# Side-chain edits in a minibinder against a Bacillaceae phosphoesterase

The target was a phosphoesterase from the Bacillaceae. Its binding site was formed by loops, in which a few nonpolar side chains lay among charged and polar ones.

Target sequence: MKLLIVSDSHGDRSLIKTLKNSYENDVDALIHCGDSELRAVDPVLKGFHIVKGNCDLDQQFPDELLLDVQGYKIYVTHGHLFQIKSSLQNIAYRAEEFGADFVFFGHSHILGVEKIAGTLFLNPGSILLPRGGNEQTYAIIEQKEDICTVRFFNDQQEEVKSLRREFQRISKEK

Starting minibinder, 79 residues: QHYRARMGNILDEVREVVGLEVVASEPTETAHRVVIRDGGREHRLEVSVESDDAFEDSLEEFIAAVQEIERAAQRRAAQ

All structures were computed, and the effect of each edit was inferred from the modelled interface rather than measured.

The starting binder met the site with two helices. On helix 1, H2 lay against target L129, R6 engaged target H10 and E37, E13, E16 and V17 gathered around target R39, and V18 touched target L57. On helix 2, D53 and E56 formed salt bridges with target R131, while L59, E60, I63 and Q67 followed the target loop from N54 to Q59. Each step edited the running best, initially this design, and was compared with it.

## Step 1: E56W+Q67R

E56W+Q67R produced a large predicted loss. On binder helix 2, E56 had touched target C55 and paired with target R131, while Q67 had hydrogen-bonded to the backbone of target L57. The variant could not be placed reliably on the target. The bulky indole, the shift toward positive charge, or both may have been responsible.

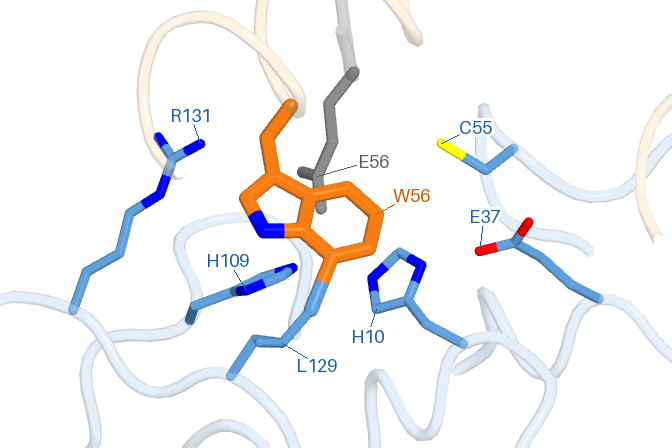
Binder edit E56W is shown with the old side chain in gray, the new one in orange, and target residues including C55 and R131 in blue. These views use one predicted model apiece and draw its polar contacts as dashes; only those that persist from model to model count as bonds in the text.

## Step 2: Q67L

With Q67L, the binder was predicted to bind more weakly. The leucine on helix 2 rested against target L57 and Q59 but could not make glutamine's hydrogen bond to the L57 backbone. Binder V17 gained contact with target D58, while binder E56 lost its salt bridge to target R131. In this background, the new packing apparently did not repay the lost polar interactions.

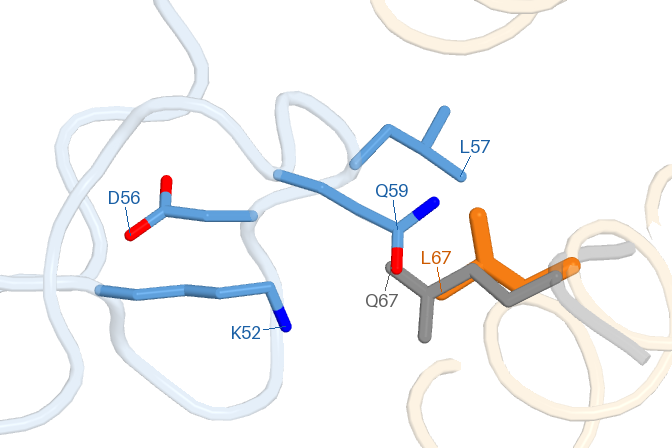
Binder edit Q67L is shown beside target K52, D56, L57 and Q59.

## Step 3: V14I

V14I resulted in a predicted loss. Like valine, the larger isoleucine on helix 1 only grazed target L57, and binder E13 no longer lay against target R39. The added carbon thus brought no new packing and may have disturbed the neighbouring fit.

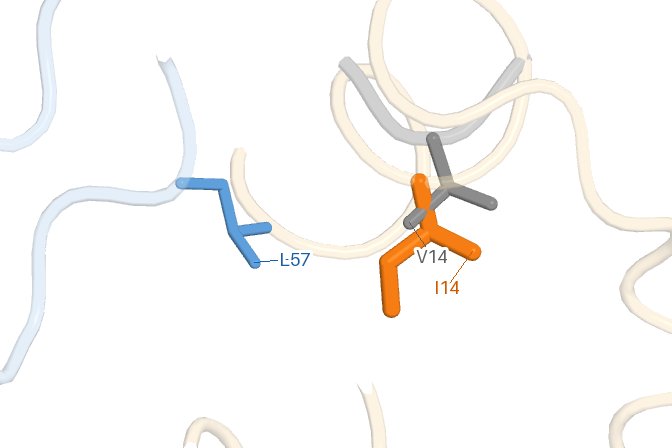
Binder edit V14I is shown with target L57.

## Step 4: D52W+E60Q

The helix 2 pair D52W+E60Q weakened predicted binding. Binder D52 had scarcely reached target R131, whereas W52 leaned on target L129. Binder Q60 preserved the contact with target N54. The salt bridge from binder E56 to target R131 disappeared, a plausible cost that could not be assigned to either edit alone.

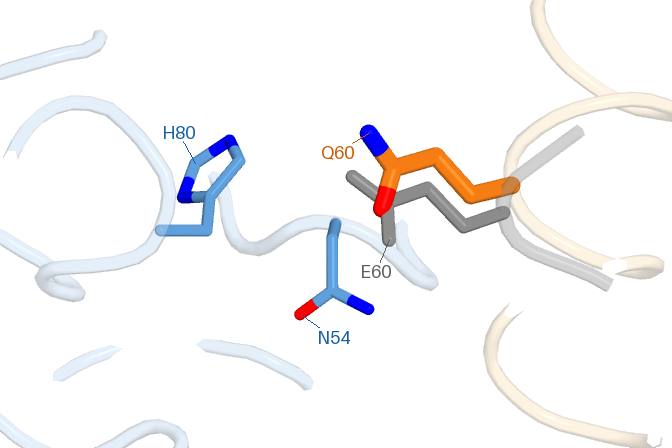
Binder edit E60Q is shown near target N54 and H80.

## Step 5: E56M+Q67L

A predicted loss followed E56M+Q67L. Binder M56 touched target H10 and L129 instead of C55 and, being uncharged, could not form a salt bridge with target R131. Binder L67 met target L57 without a hydrogen bond. Elsewhere, binder D57 paired with target R131 and binder E60 hydrogen-bonded to target N54, but binder R6 lost its hydrogen bond to target H10 and binder E13 left target R39. The replacement contacts seemed insufficient to compensate.

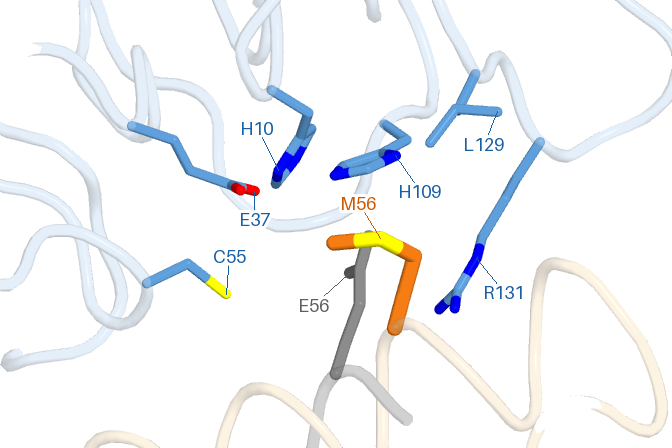
Binder edit E56M is shown with target H10, C55, L129 and R131.

## Step 6: R6T+D53W

The R6T+D53W variant was predicted to bind far more weakly. Binder R6 had packed against and hydrogen-bonded to target H10 while pairing with target E37, and binder D53 had paired with target R131. No dependable binding arrangement emerged, perhaps because each helix lost a salt bridge at once.

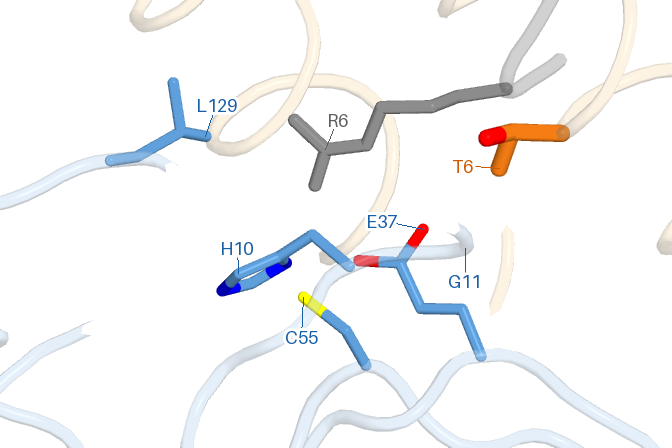
Binder edit R6T is shown among target residues including H10 and E37.

## Step 7: I10A

I10A gave a predicted gain and became the running best. On helix 1, isoleucine had only brushed target E37 and L57, and alanine retained just the marginal contact with L57. The neighbouring binder N9, however, gained a hydrogen bond to the backbone of target E37. Trimming a branched side chain that contributed little probably let the helix settle against this loop.

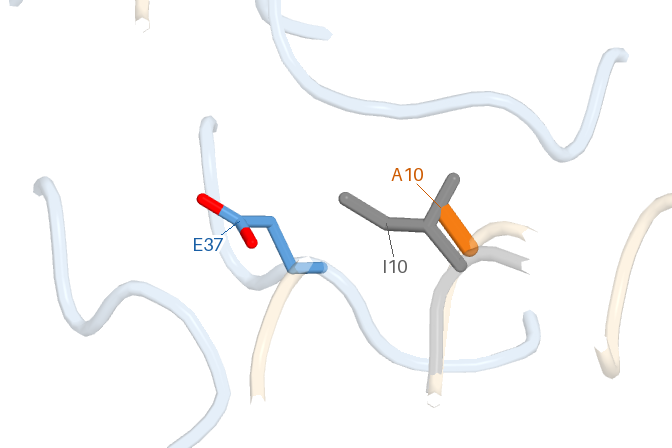
Binder edit I10A is shown beside target E37.

## Step 8: N9E+D53Q

N9E+D53Q led to a large predicted loss. The edits replaced the binder amide that bonded to the backbone of target E37 and neutralized a partner of target R131, and the resulting placement was uncertain. A glutamate beside the acidic target E37 could be repelled, but this effect was not separated from that of the missing salt bridge.

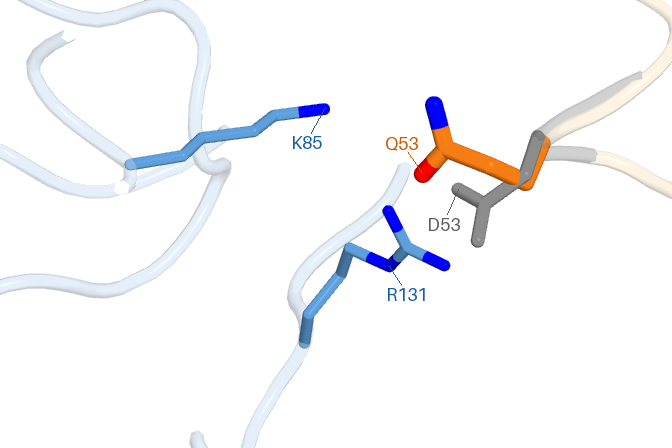
Binder edit D53Q is shown with target K85 and R131, the variant laid onto the earlier design's pose.

## Step 9: E70D

E70D left predicted binding essentially unchanged and was not kept. The glutamate on helix 2 had only skimmed target Q59, and the shorter aspartate made no consistent target contact. There was apparently little here to lose.

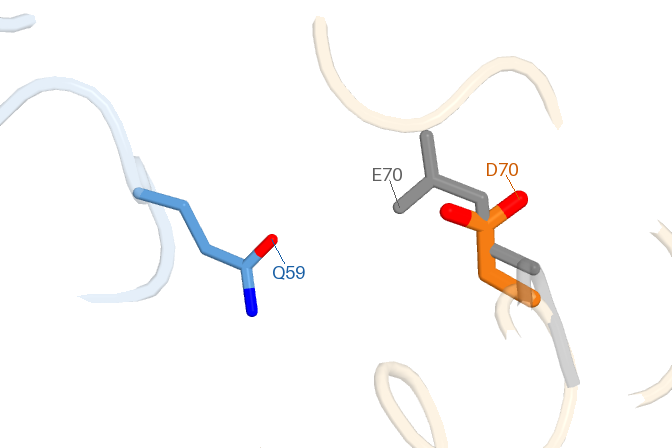
Binder edit E70D is shown with target Q59.

## Step 10: E13L

The E13L variant was predicted to bind more tightly, and the edit joined I10A in the running best. Leucine kept this helix 1 position against target R39 and also reached target L57. Binder V17 gained contact with target D58, while binder R6 lost its packing against target E37 but kept the salt bridge. Because the glutamate had touched target R39 without forming a salt bridge, its charge was probably dispensable, and a nonpolar side chain could better cover target L57.

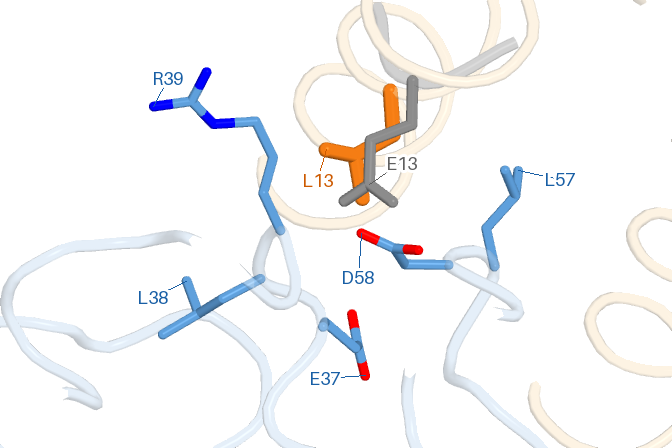
Binder edit E13L is shown with target E37, L38, R39, L57 and D58.

## Step 11: E56D

E56D made no appreciable difference to predicted binding and was not carried forward. Aspartate on helix 2 preserved both the contact with target C55 and the salt bridge with target R131. It also avoided the glutamate's close approach to the like-charged target D35, although this brought no evident benefit.

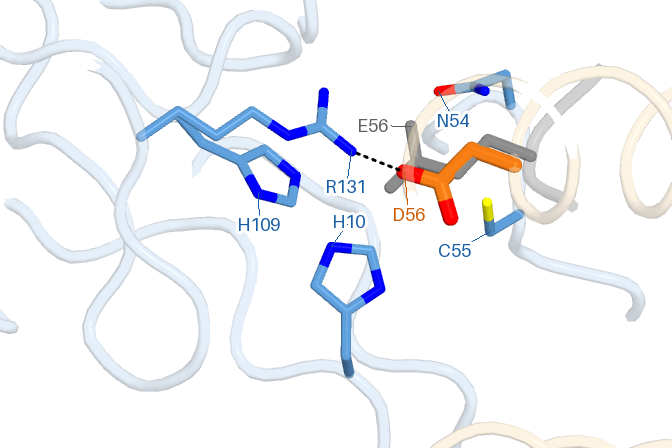
Binder edit E56D is shown near target residues including C55 and R131.

## Step 12: R6Q+V17T

Predicted binding fell sharply with R6Q+V17T, both on helix 1. Binder Q6 still touched target H10 and hydrogen-bonded to its backbone, but offered no positive charge to target E37. The more polar binder T17 kept contact with target D58 and lost target R39, while binder E56 came away from target C55. Either edit could have accounted for the loss.

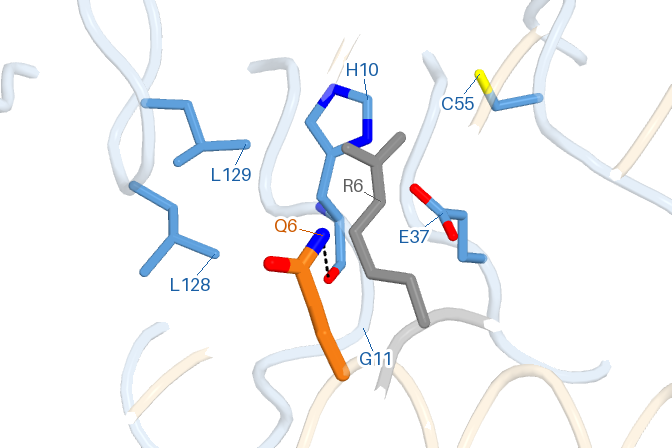
Binder edit R6Q is shown with target residues including H10, G11 and E37.

## Step 13: H2S+R6H

H2S+R6H brought a large predicted loss. Near the start of helix 1, the small S2 gave up histidine's contact with target L129. Binder H6 touched target H10 and E37 and hydrogen-bonded to the latter, but made no salt bridge. Farther away, binder L13, E56 and Q67 lost their packing against target L57, C55 and Q59, respectively. New contacts, including binder D57 with target R131 and binder V66 with target L57, suggested that the interface had shifted without recovering its fit.

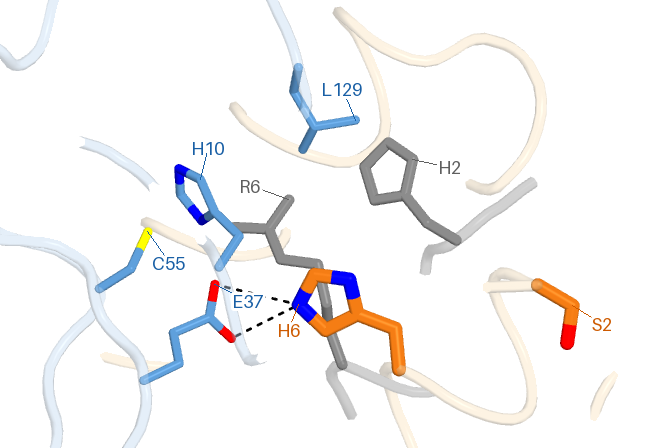
Binder edits H2S+R6H are shown with target H10, E37, C55 and L129.

## Step 14: R6K+E70N

With R6K+E70N, the binder was predicted to bind much more weakly. Despite its positive charge, binder K6 made only a hydrogen bond to the backbone of target H10 and did not pair with target E37. Binder N70 lost the faint contact with target Q59, and binder H2 and E56 left target L129 and C55, respectively. The earlier tolerance of E70D made R6K the likelier cause, perhaps because lysine lacks arginine's broad guanidinium group, but neither edit was tested alone.

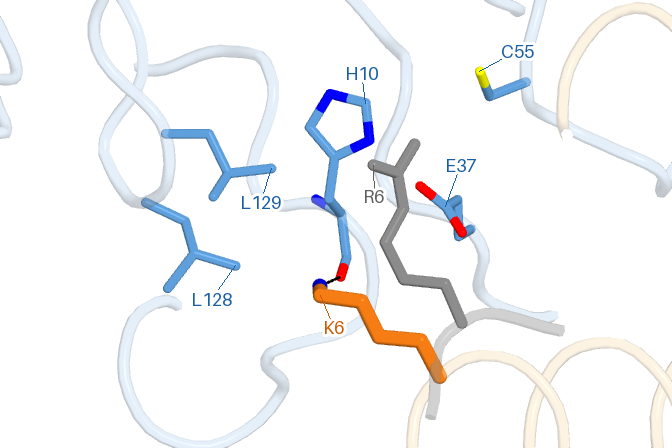
Binder edit R6K is shown beside target residues including H10, E37 and L129.

## Step 15: I63V

Predicted binding held about level with I63V, and the running best stayed as it was. The smaller valine on helix 2 still covered target C55 and L57. Binder V66 gained contact with target L57, while binder H2 and E56 lost theirs with target L129 and C55, and E56 moved clear of the like-charged target D35. These changes appeared to cancel.

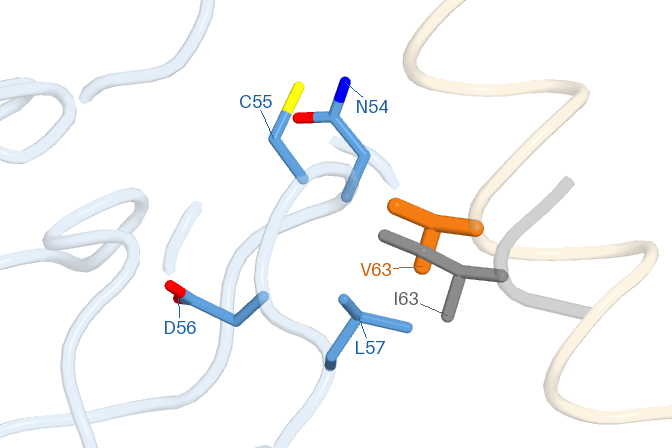
Binder edit I63V is shown against target N54, C55, D56 and L57.

## Step 16: I63V+Q67L

I63V+Q67L yielded a predicted gain, and both edits entered the running best. Binder V63 stayed on target C55 and L57, while binder L67 exchanged the backbone hydrogen bond for packing against target L57 and still touched target Q59. Binder V66 also reached target L57, and binder E70 hydrogen-bonded to target Q59. In return, binder H2 left target L129, and binder E56 lost both target C55 and R131.

I63V alone had been neutral, and Q67L had given a predicted loss in the starting design. The value of leucine therefore seemed to depend on its surroundings. The smaller V63, the earlier helix 1 edits, or both may have allowed it to complete a nonpolar patch around target L57.

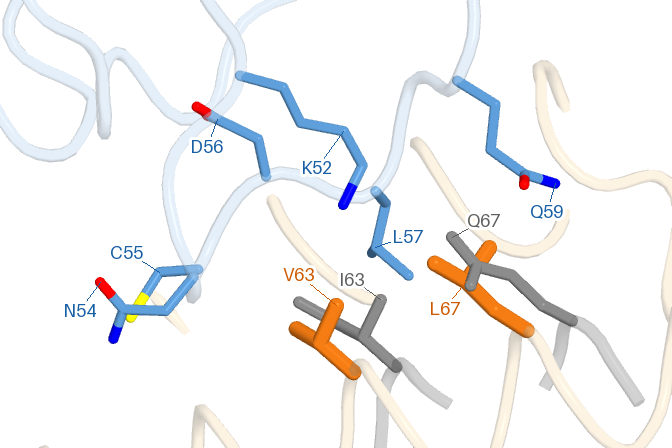
Binder edits I63V+Q67L are shown with target residues including C55, L57 and Q59.

## Step 17: H2D+R6L

H2D+R6L produced no clear change in predicted binding and was not retained. Binder D2 lost a marginal contact with target L129, and binder L6 lay against target L128 instead of engaging target H10 and E37. Binder Q1 now touched target L128 and L129 and hydrogen-bonded to the L128 backbone, while binder L13, L59 and E70 lost contacts with target L38, C55 and Q59, respectively. The new N-terminal contacts may have offset the missing arginine, although they did not fully explain the tolerance.

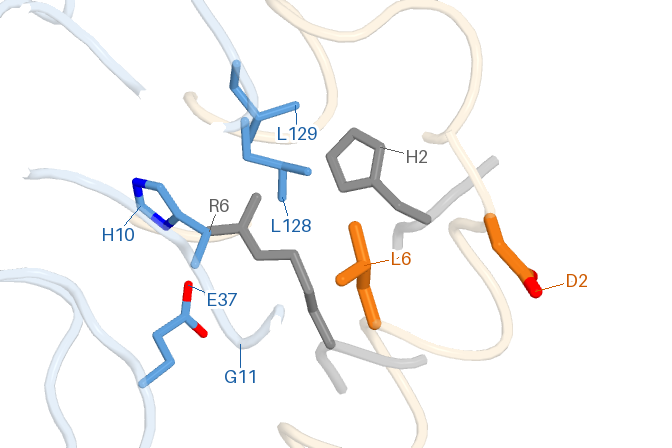
Binder edits H2D+R6L are shown with target H10, G11, E37, L128 and L129.

## I10A+E13L+I63V+Q67L and the target's preferences

The best design overall carried I10A+E13L+I63V+Q67L. It had a confidently modelled interface and was predicted to bind far more tightly than the starting design.

Final sequence: QHYRARMGNALDLVREVVGLEVVASEPTETAHRVVIRDGGREHRLEVSVESDDAFEDSLEEFVAAVLEIERAAQRRAAQ

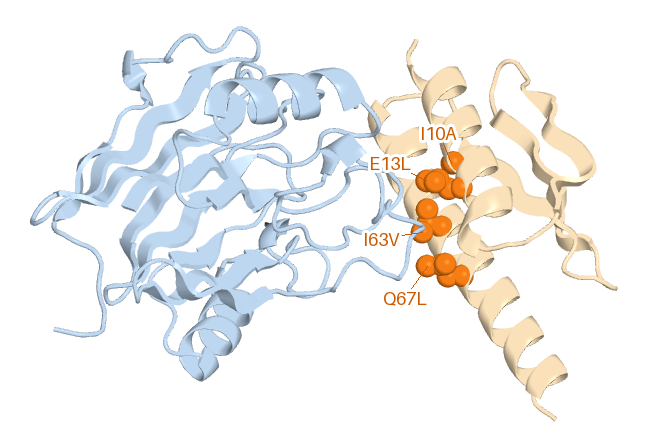
The final complex is shown with the target in pale blue, the binder in pale orange, and the side chains changed by I10A+E13L+I63V+Q67L as orange spheres.

The predictions favored an aliphatic surface around target L57, supplied by binder L13, V14, V18, V63, V66 and L67, with binder L59 and V63 covering target C55. Fit appeared to matter more than bulk: alanine was preferred to isoleucine at binder position 10, and valine to isoleucine at position 14. Leucine at position 67 helped only in the design that also carried the other retained edits.

Around this patch, the favored design matched the target's polar groups. Binder R6 engaged target H10 and E37, the amide of binder N9 bonded to the target E37 backbone, and the acidic binder E16 and D53 paired with target R39 and R131, respectively. Binder V17 lay against target R39 and D58, binder E60 against target N54, and binder E70 bonded to target Q59.

The predictions argued for keeping binder R6 and D53, although both were changed only alongside other edits. Every replacement of D53 accompanied a large predicted loss, as did every replacement of R6 except in H2D+R6L, which found alternative contacts. At binder position 56, either acidic residue was tolerated and variants with large nonpolar residues fared worse, even though the final design did without that salt bridge. Overall, the predictions favored closely fitted nonpolar side chains around target L57 and generally disfavored stripping charge from the binder residues facing target E37 and R131.